Designing a nanobody against a halobacterial Pcc1-like subunit

A protein surface that mixes greasy side chains with charged ones poses a chemical problem: a binder must cover the first without stripping water from the second and leaving them unpaired. The Pcc1-like subunit of the KEOPS complex from Halobacteria presented such a surface, spread over helices and neighboring loops. All structures and outcomes here were computed, and none was tested experimentally.

Target sequence: MARAHDAVLSFSFEDERRARIVERSVRPEVGQIAGDRTTASLDREGETVTVTVSADDLVALRAGINTWSTLVSVGERADAVATGRY

Starting nanobody: QVQLQESGGGLVQAGGSLRLSCAASGTTFSIIGIGWYRQAPGKERELVAGILSSGTIGYADSVKSRFTISRDNAKNTVYLQMNSLKPEDTAVYYCAAITRRNLGEHYWGQGTQVTVSS

Modelled complex:
């Protein structure tokens, strides 16, 4: 069921290859972060990765937004070093 | 609760090296990402390097090939080896972690000063 609050985080990258690397880097955490007050879904279309965060309250929503923004930022920086390790 | 304690900062000549340590304690099994940020005077805090629980490692472009992040799971410690240091690397370096908890909490260390003189 939908929770009380949603946020859609859209991250556009230079190209589709970068977006795929970011998606692969952060996808393992989707089911791991979804606690009892938040859930998240991850989708990629072309060069854009979208994270939808759903939460029971605004505090949980802000926490989810901060967490996913951090994960994506690390993943974005990983492709230059980790290319070919997948 | 996760606590982070940085060490290893100091004054170093340009071209030199330092190794920063970040010892994590508490519910460390819940950490999904840990890394280093830095903040120079008058600037915003920026991500320097990070490790995700998946094993993914990322570096800021400005430090690639010069800095190396590594992890010792037995000691719950993350290291930042900083080589070929430049005056523009001068900043307070913060260890930061994010966890799987339902609040998505971010935990910060107190910071350690790195000063690179020319």
């Amino acid at each position: 069921m939908a929770r009380a609050h949603d946020a859609v985080l859209s991250f556009s990258f230079e190209d589709e290859r970068r977006a795929r690397i970011v998606e692969r880097s952060v996808r393992p955490e989707v089911g791991q972060i979804a606690g009892d007050r938040t859930t998240a879904s991850l989708d990629r279309e072309g060069e854009t990765v979208t994270v939808t965060v759903s939460a029971d309250d605004l505090v949980a929503l802000r926490a989810g937004i901060n967490t996913w923004s951090t994960l994506v930022s690390v993943g974005e920086r990983a492709d230059a070093v980790a290319t070919g390790r997948y | 609760q996760v606590q982070l304690q940085e060490s290893g900062g100091g004054l170093v000549q340009a071209g030199g090296s330092l190794r920063l340590s970040c010892a994590a304690s508490g519910t460390t099994f819940s950490i999904i990402g840990i890394g280093w940020y830095r903040q120079a005077p008058g600037k915003e805090r920026e991500l320097v390097a990070g490790i995700l629980s998946s094993g993914t490692i990322g570096y800021a472009d400005s430090v690639k090939s010069r800095f190396t992040i590594s992890r010792d799971n037995a000691k719950n410690t993350v290291y930042l080896q900083m080589n070929s240091l430049k005056p523009e690397d001068t900043a307070v370096y913060y260890c930061a972690a994010i966890t799987r908890r339902n609040l998505g909490e971010h935990y910060w260390g107190q910071g350690t000063q790195v000063t690179v003189s020319s």

Residues were numbered sequentially along each chain, without an antibody scheme. Every swap was made in the nanobody, on the best design so far, called the incumbent.

The first design carried L52A, in the binding loop CDR2, where leucine had rested against the target's Leu71 and Val74. It was predicted to bind worse, and no reliable binding position emerged. Alanine was probably too short to cover these hydrophobic helix residues.

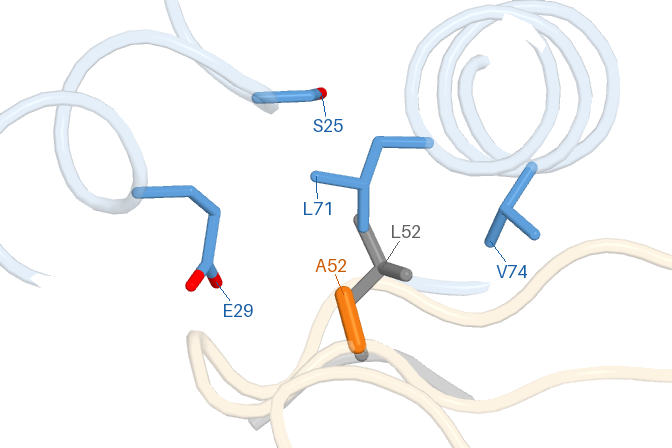
L52A, with the old side chain in gray, the new one in orange and target residues, including Leu71 and Val74, in blue. Here and below, any dashes link polar atoms that lie close in one sampled model; the discussion ignores those that don't recur across predictions.

Nearby, G50N replaced a glycine that had only grazed target Val74. Predicted binding was worse, and the arrangement of the complex was uncertain. A polar amide may have been unwelcome so near a hydrophobic side chain.

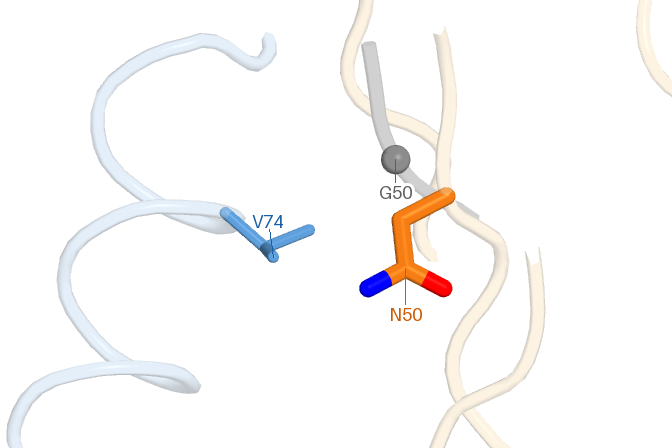
G50N beside target Val74.

In CDR3, R100M removed an arginine that lay against target Gln32 and hydrogen-bonded to it. This design was predicted to bind about equally well, and the incumbent stayed. Its placement was doubtful, so it offered only a weak hint that the Gln32 contact mattered little.

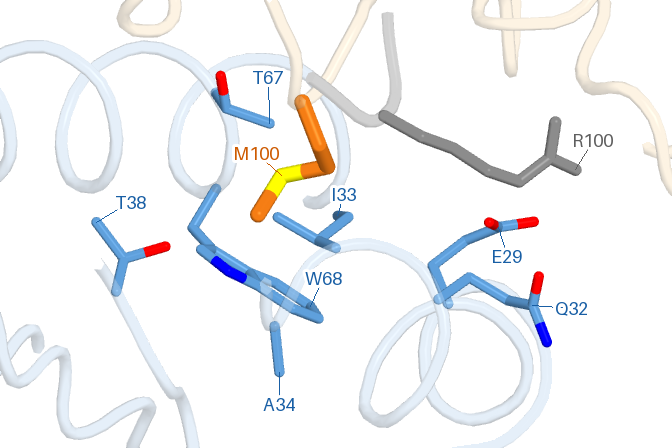
R100M laid onto the earlier design's pose, near target Glu29, Gln32 and Ile33.

The next design combined T56L, at a CDR2 threonine touching target Ser25, with R100L, at the arginine that met target Gln32. The pair was predicted to bind worse and yielded no dependable structure of the complex. Both swaps traded a polar group for hydrocarbon, but their effects could not be separated.

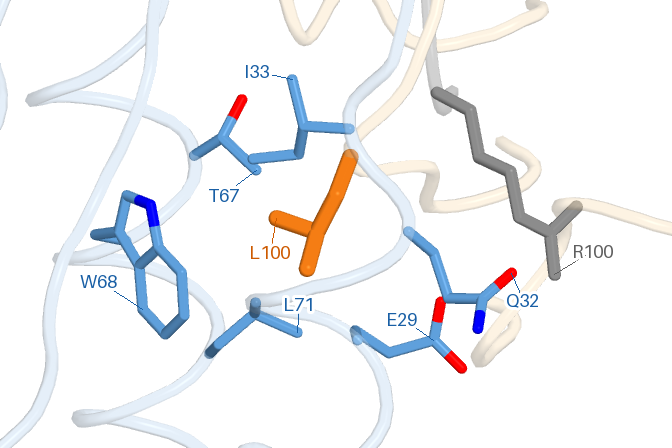
R100L near target Gln32, Ile33 and Thr67.

S53R and N102E also came together. Ser53 in CDR2 had hydrogen-bonded to target Glu29, while Asn102 in CDR3 had no lasting contact. The design was predicted to bind better and became the incumbent. Arg53 formed a salt bridge with Glu29, Glu102 brushed target Ala63, and binder Ser54 gained a hydrogen bond to the backbone of target Ser25. Charge pairing was a plausible cause, although this design alone could not apportion the credit.

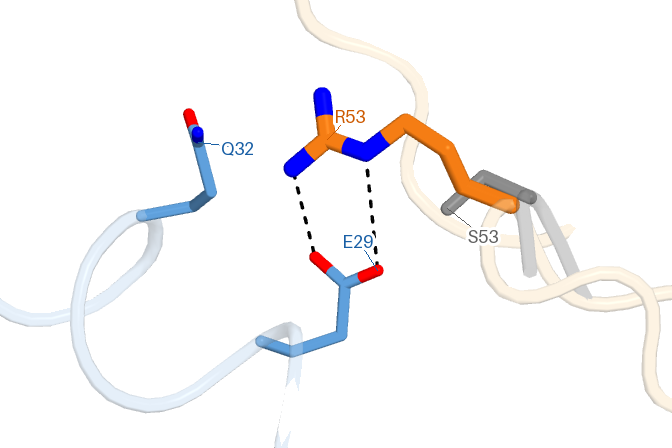
S53R near target Glu29 and Gln32.

T56S took a methyl group from the threonine, which by now both touched target Ser25 and hydrogen-bonded to it. The prediction was for far worse binding, with no trustworthy placement. Since serine kept a hydroxyl, the methyl may have supplied packing or held that hydroxyl in position.

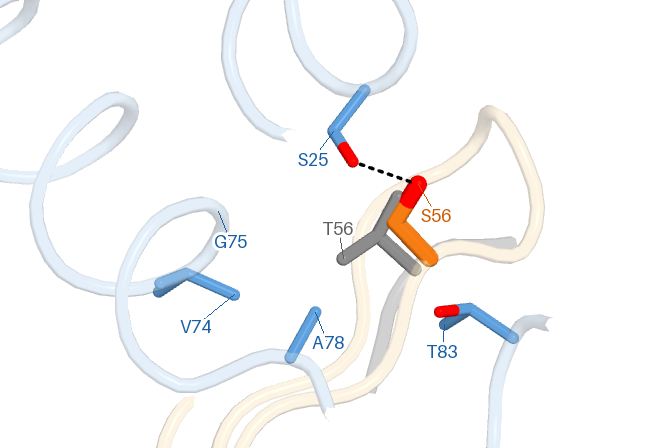
T56S among target Ser25, Val74 and Ala78.

R53Y put an aromatic ring in place of the arginine paired with target Glu29. This design was expected to bind worse. Tyr53 found no stable partner. Binder Leu52 and Ser54 picked up contacts with Glu29, while Ile32 lost its own and Ser54 released the target's Ser25 backbone. The rearrangement apparently could not replace the positive charge.

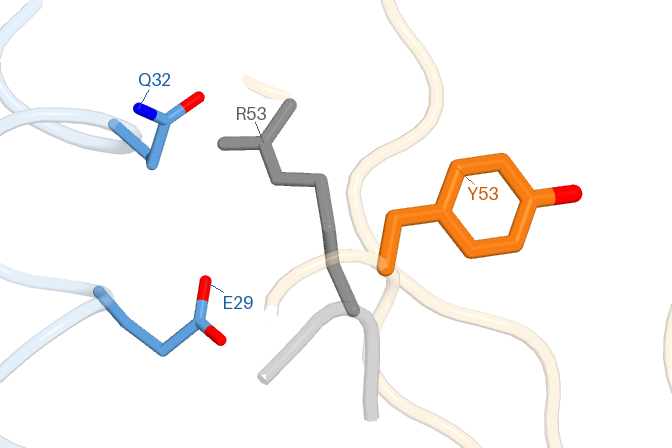
R53Y near target Glu29 and Gln32.

L103A shortened a CDR3 leucine that had only skimmed target Ala63 in the incumbent. Predicted to bind better, this design took over. Ala103 lightly touched target Arg37 and Ala63, and the backbone of binder Thr99 gained a hydrogen bond to target Thr67. Shedding an underused side chain may have let the loop settle.

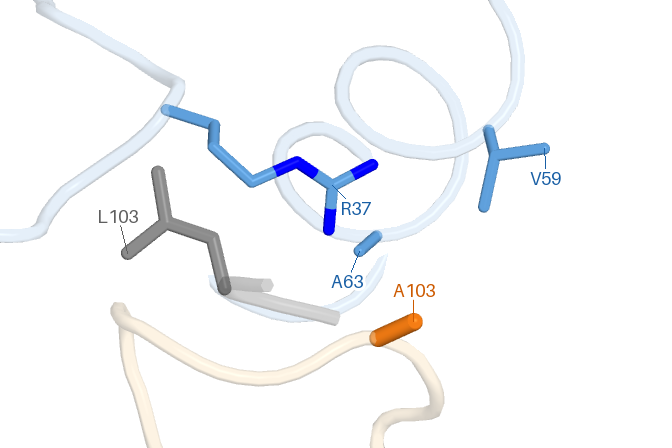
L103A near target Arg37, Val59 and Ala63, with the old binder laid onto the new pose.

R53S returned the arginine salt-bridged to target Glu29 to its original serine, leaving Glu102 in place. Binding was computed to be far worse. Ser53 still hydrogen-bonded to Glu29, but binder Thr99 lost its bond to target Thr67, and Arg100 lost its bonds to the target backbone at Glu29 and Gly31. This isolated the value of Arg53, whose charge and reach seemed to steady even CDR3.

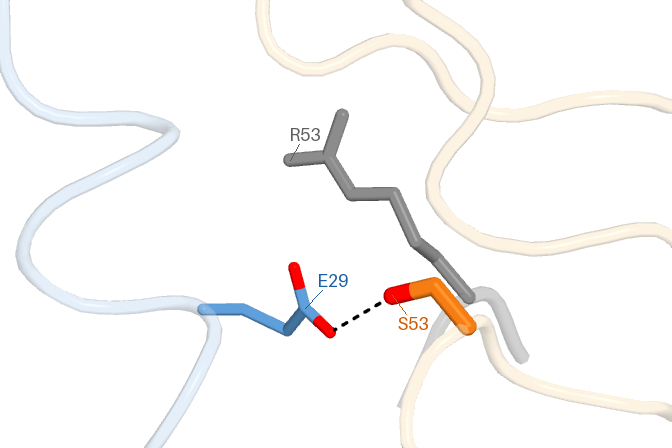
R53S beside target Glu29.

G58F added a ring where a CDR2 glycine had sat just within reach of target Val74, Arg77 and Ala78. The design was predicted to bind far worse and could not be placed with confidence. There was probably no room for phenylalanine so close to the helix.

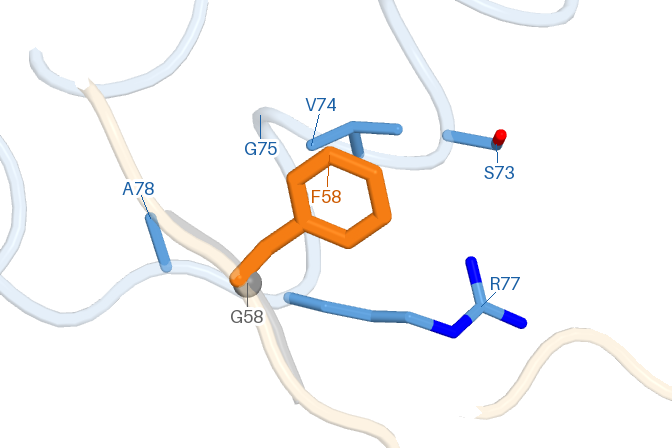
G58F laid onto the earlier design's pose, near target Val74, Arg77 and Ala78.

With T56N, an amide replaced the threonine that touched and hydrogen-bonded to target Ser25. Far worse binding was predicted, and the complex was left unresolved. Taken with the serine result, this suggested that the site needed threonine's compact, branched shape and that polarity alone was insufficient.

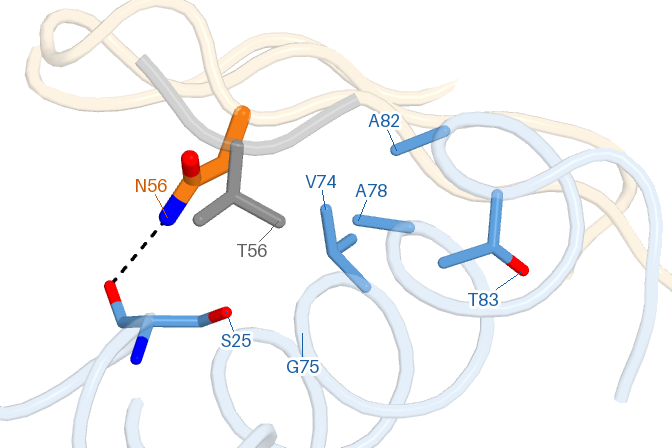
T56N among target Ser25, Val74 and Ala78.

I98L moved the branch point of a CDR3 isoleucine lying on target Thr70 and Leu71. The result was a design predicted to bind far worse, without a convincing placement. The two isomers are similarly hydrophobic, so shape, or its influence on the loop, was the likely reason.

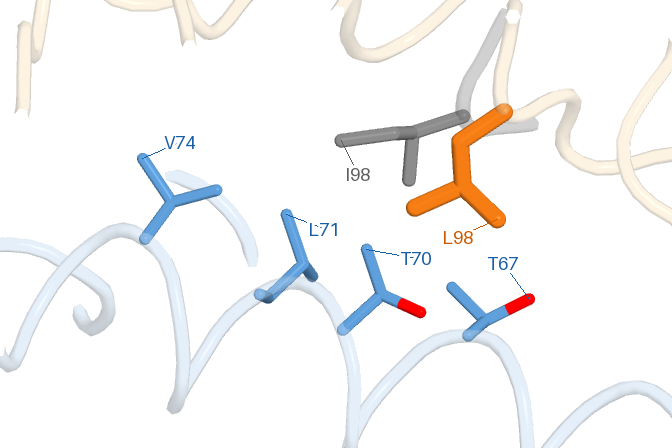
I98L near target Thr67, Thr70 and Leu71.

R100Y replaced an arginine that now lay on target Ile33, formed a salt bridge with Asp36 and hydrogen-bonded to the backbone of Glu29 and Gly31. Predicted binding was far worse. Tyr100 kept only the Ile33 contact, and the nanobody shifted, exchanging the hydrogen bonds of its Ser54 and Thr56 for others. Arginine had acquired polar partners since the methionine design, which may explain why removing it now cost so much.

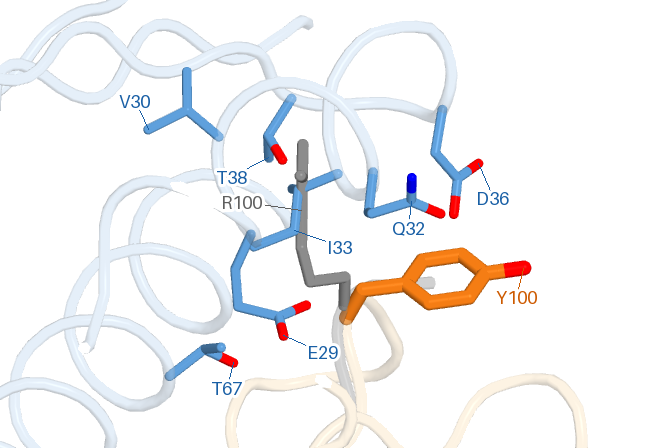
R100Y among target Glu29, Ile33 and Asp36.

Another design paired I32L with S54N. Ile32 in CDR1 had touched target Glu29 and Leu71, while Ser54 had rested on target Pro28 and bonded to the Ser25 backbone. Together the swaps were predicted to bind far worse. Leu32 met target Ile33 instead, Asn54 kept the backbone bond without the proline contact, and binder Thr56 lost its hydrogen bond to Ser25. Either swap could have disturbed the fit.

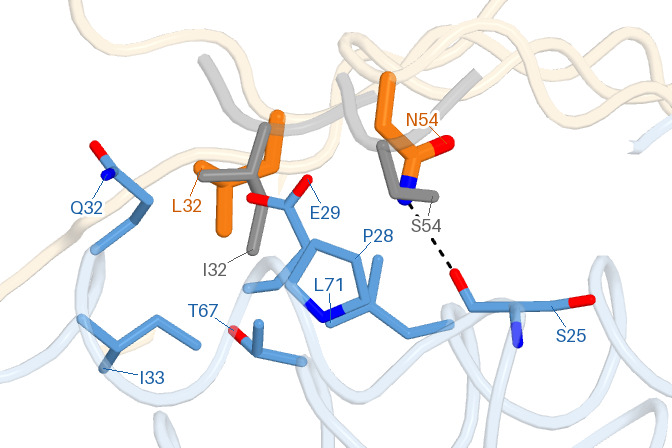
S54N and I32L near target Ser25, Pro28, Glu29, Ile33 and Leu71.

G104Y placed a large side chain on a CDR3 glycine that had made only glancing contact with target Ala63. The design was predicted to bind far better and became the incumbent. Tyr104 nestled against target Thr38, Ala63, Gly64, Thr67 and Trp68, and hydrogen-bonded to Trp68. The ring apparently filled a vacant hollow while its hydroxyl could stay paired. CDR3 also gained hydrogen bonds from Arg100 to the target's Thr38 backbone, from the Glu102 backbone to that of target Arg37, and from His106 to target Thr67. Those from Thr99 to Thr67 and from Arg100 to the Glu29 backbone were lost.

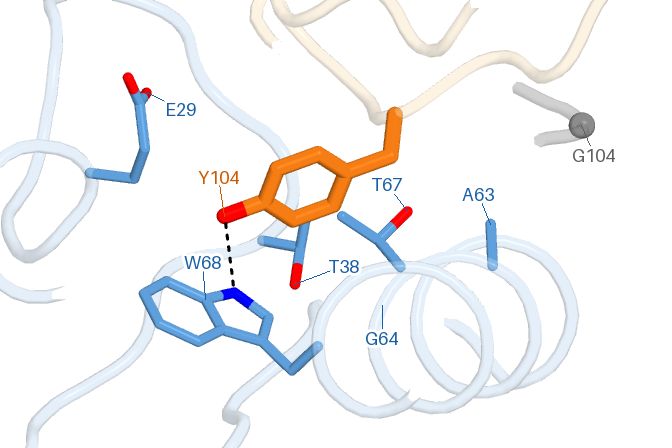
G104Y among target Thr38, Ala63, Gly64, Thr67 and Trp68, with the old binder laid onto the new pose.

I32R and I57Y changed the isoleucine on target Glu29 and Leu71, and a CDR2 isoleucine loosely adjoining target Arg77, Ala78, Asp79 and Ala82. This combination was expected to bind far worse. Arg32 formed a salt bridge with Glu29 but left Leu71, while binder Arg53 lost its own bridge. Tyr57 made only faint contacts, and framework Leu47 came away from target Val74. The arginines may have competed for one carboxylate, though neither swap was tested alone.

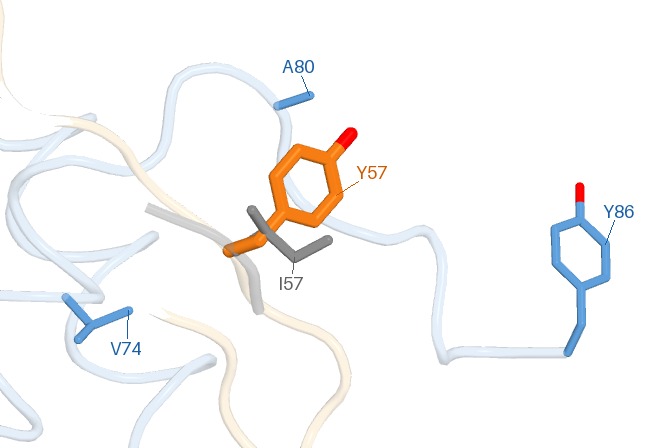
I57Y near target Val74, Ala80 and Tyr86.

R100L, this time by itself, removed the arginine that touched target Ile33, paired with Asp36 and bonded to the backbone of Gly31 and Thr38. Once more, the design was predicted to bind far worse. Leu100 retained only the Ile33 contact, and although a few contacts appeared elsewhere, binder Ile32 left target Glu29 and Leu71. Like tyrosine, leucine seemed able to supply the packing but not the polar network.

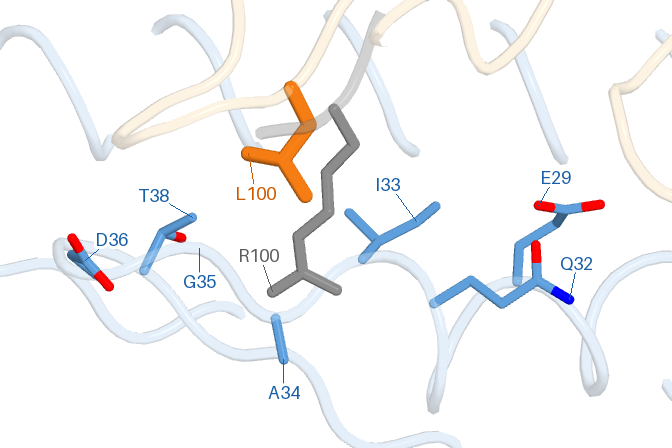
R100L among target Ile33, Gly35, Asp36 and Thr38.

The best design overall therefore carried S53R, N102E, L103A and G104Y. It was predicted to bind far better than the start, with a confidently modelled interface.

Final nanobody: QVQLQESGGGLVQAGGSLRLSCAASGTTFSIIGIGWYRQAPGKERELVAGILRSGTIGYADSVKSRFTISRDNAKNTVYLQMNSLKPEDTAVYYCAAITRREAYEHYWGQGTQVTVSS

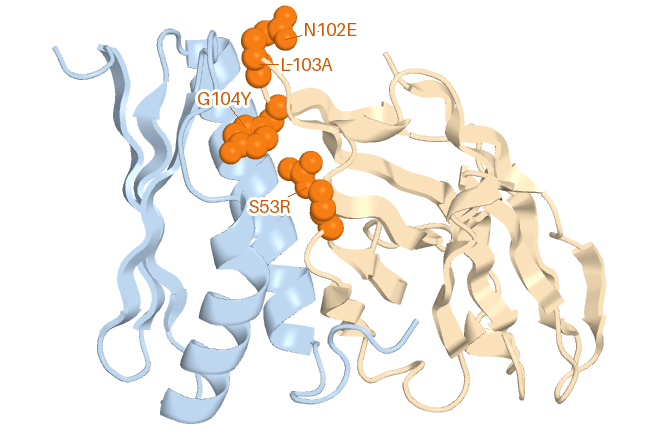
The final complex, with the target in pale blue, the binder in pale orange and side chains that differ from the start as orange spheres.

The predictions favored a binder with closely fitted hydrophobic side chains on the target helix bearing Thr70, Leu71 and Val74, supplied by Ile32, Leu47, Leu52 and Ile98. Around these, they favored arginine at binder position 53 for target Glu29, arginine at 100 for Asp36 and the nearby backbone, and tyrosine at 104 for the hollow beside target Trp68. Threonine at binder position 56 suited target Ser25, as serine at 54 appeared to, and a small residue was preferred at 103. They argued against enlarging binder Gly50 or Gly58, shortening Leu52, removing either arginine once it was paired, and perhaps adding a second positive charge at target Glu29. Even conservative swaps at binder Thr56 and Ile98 were disfavored, suggesting that this surface demanded the matching shape as well as the matching chemistry.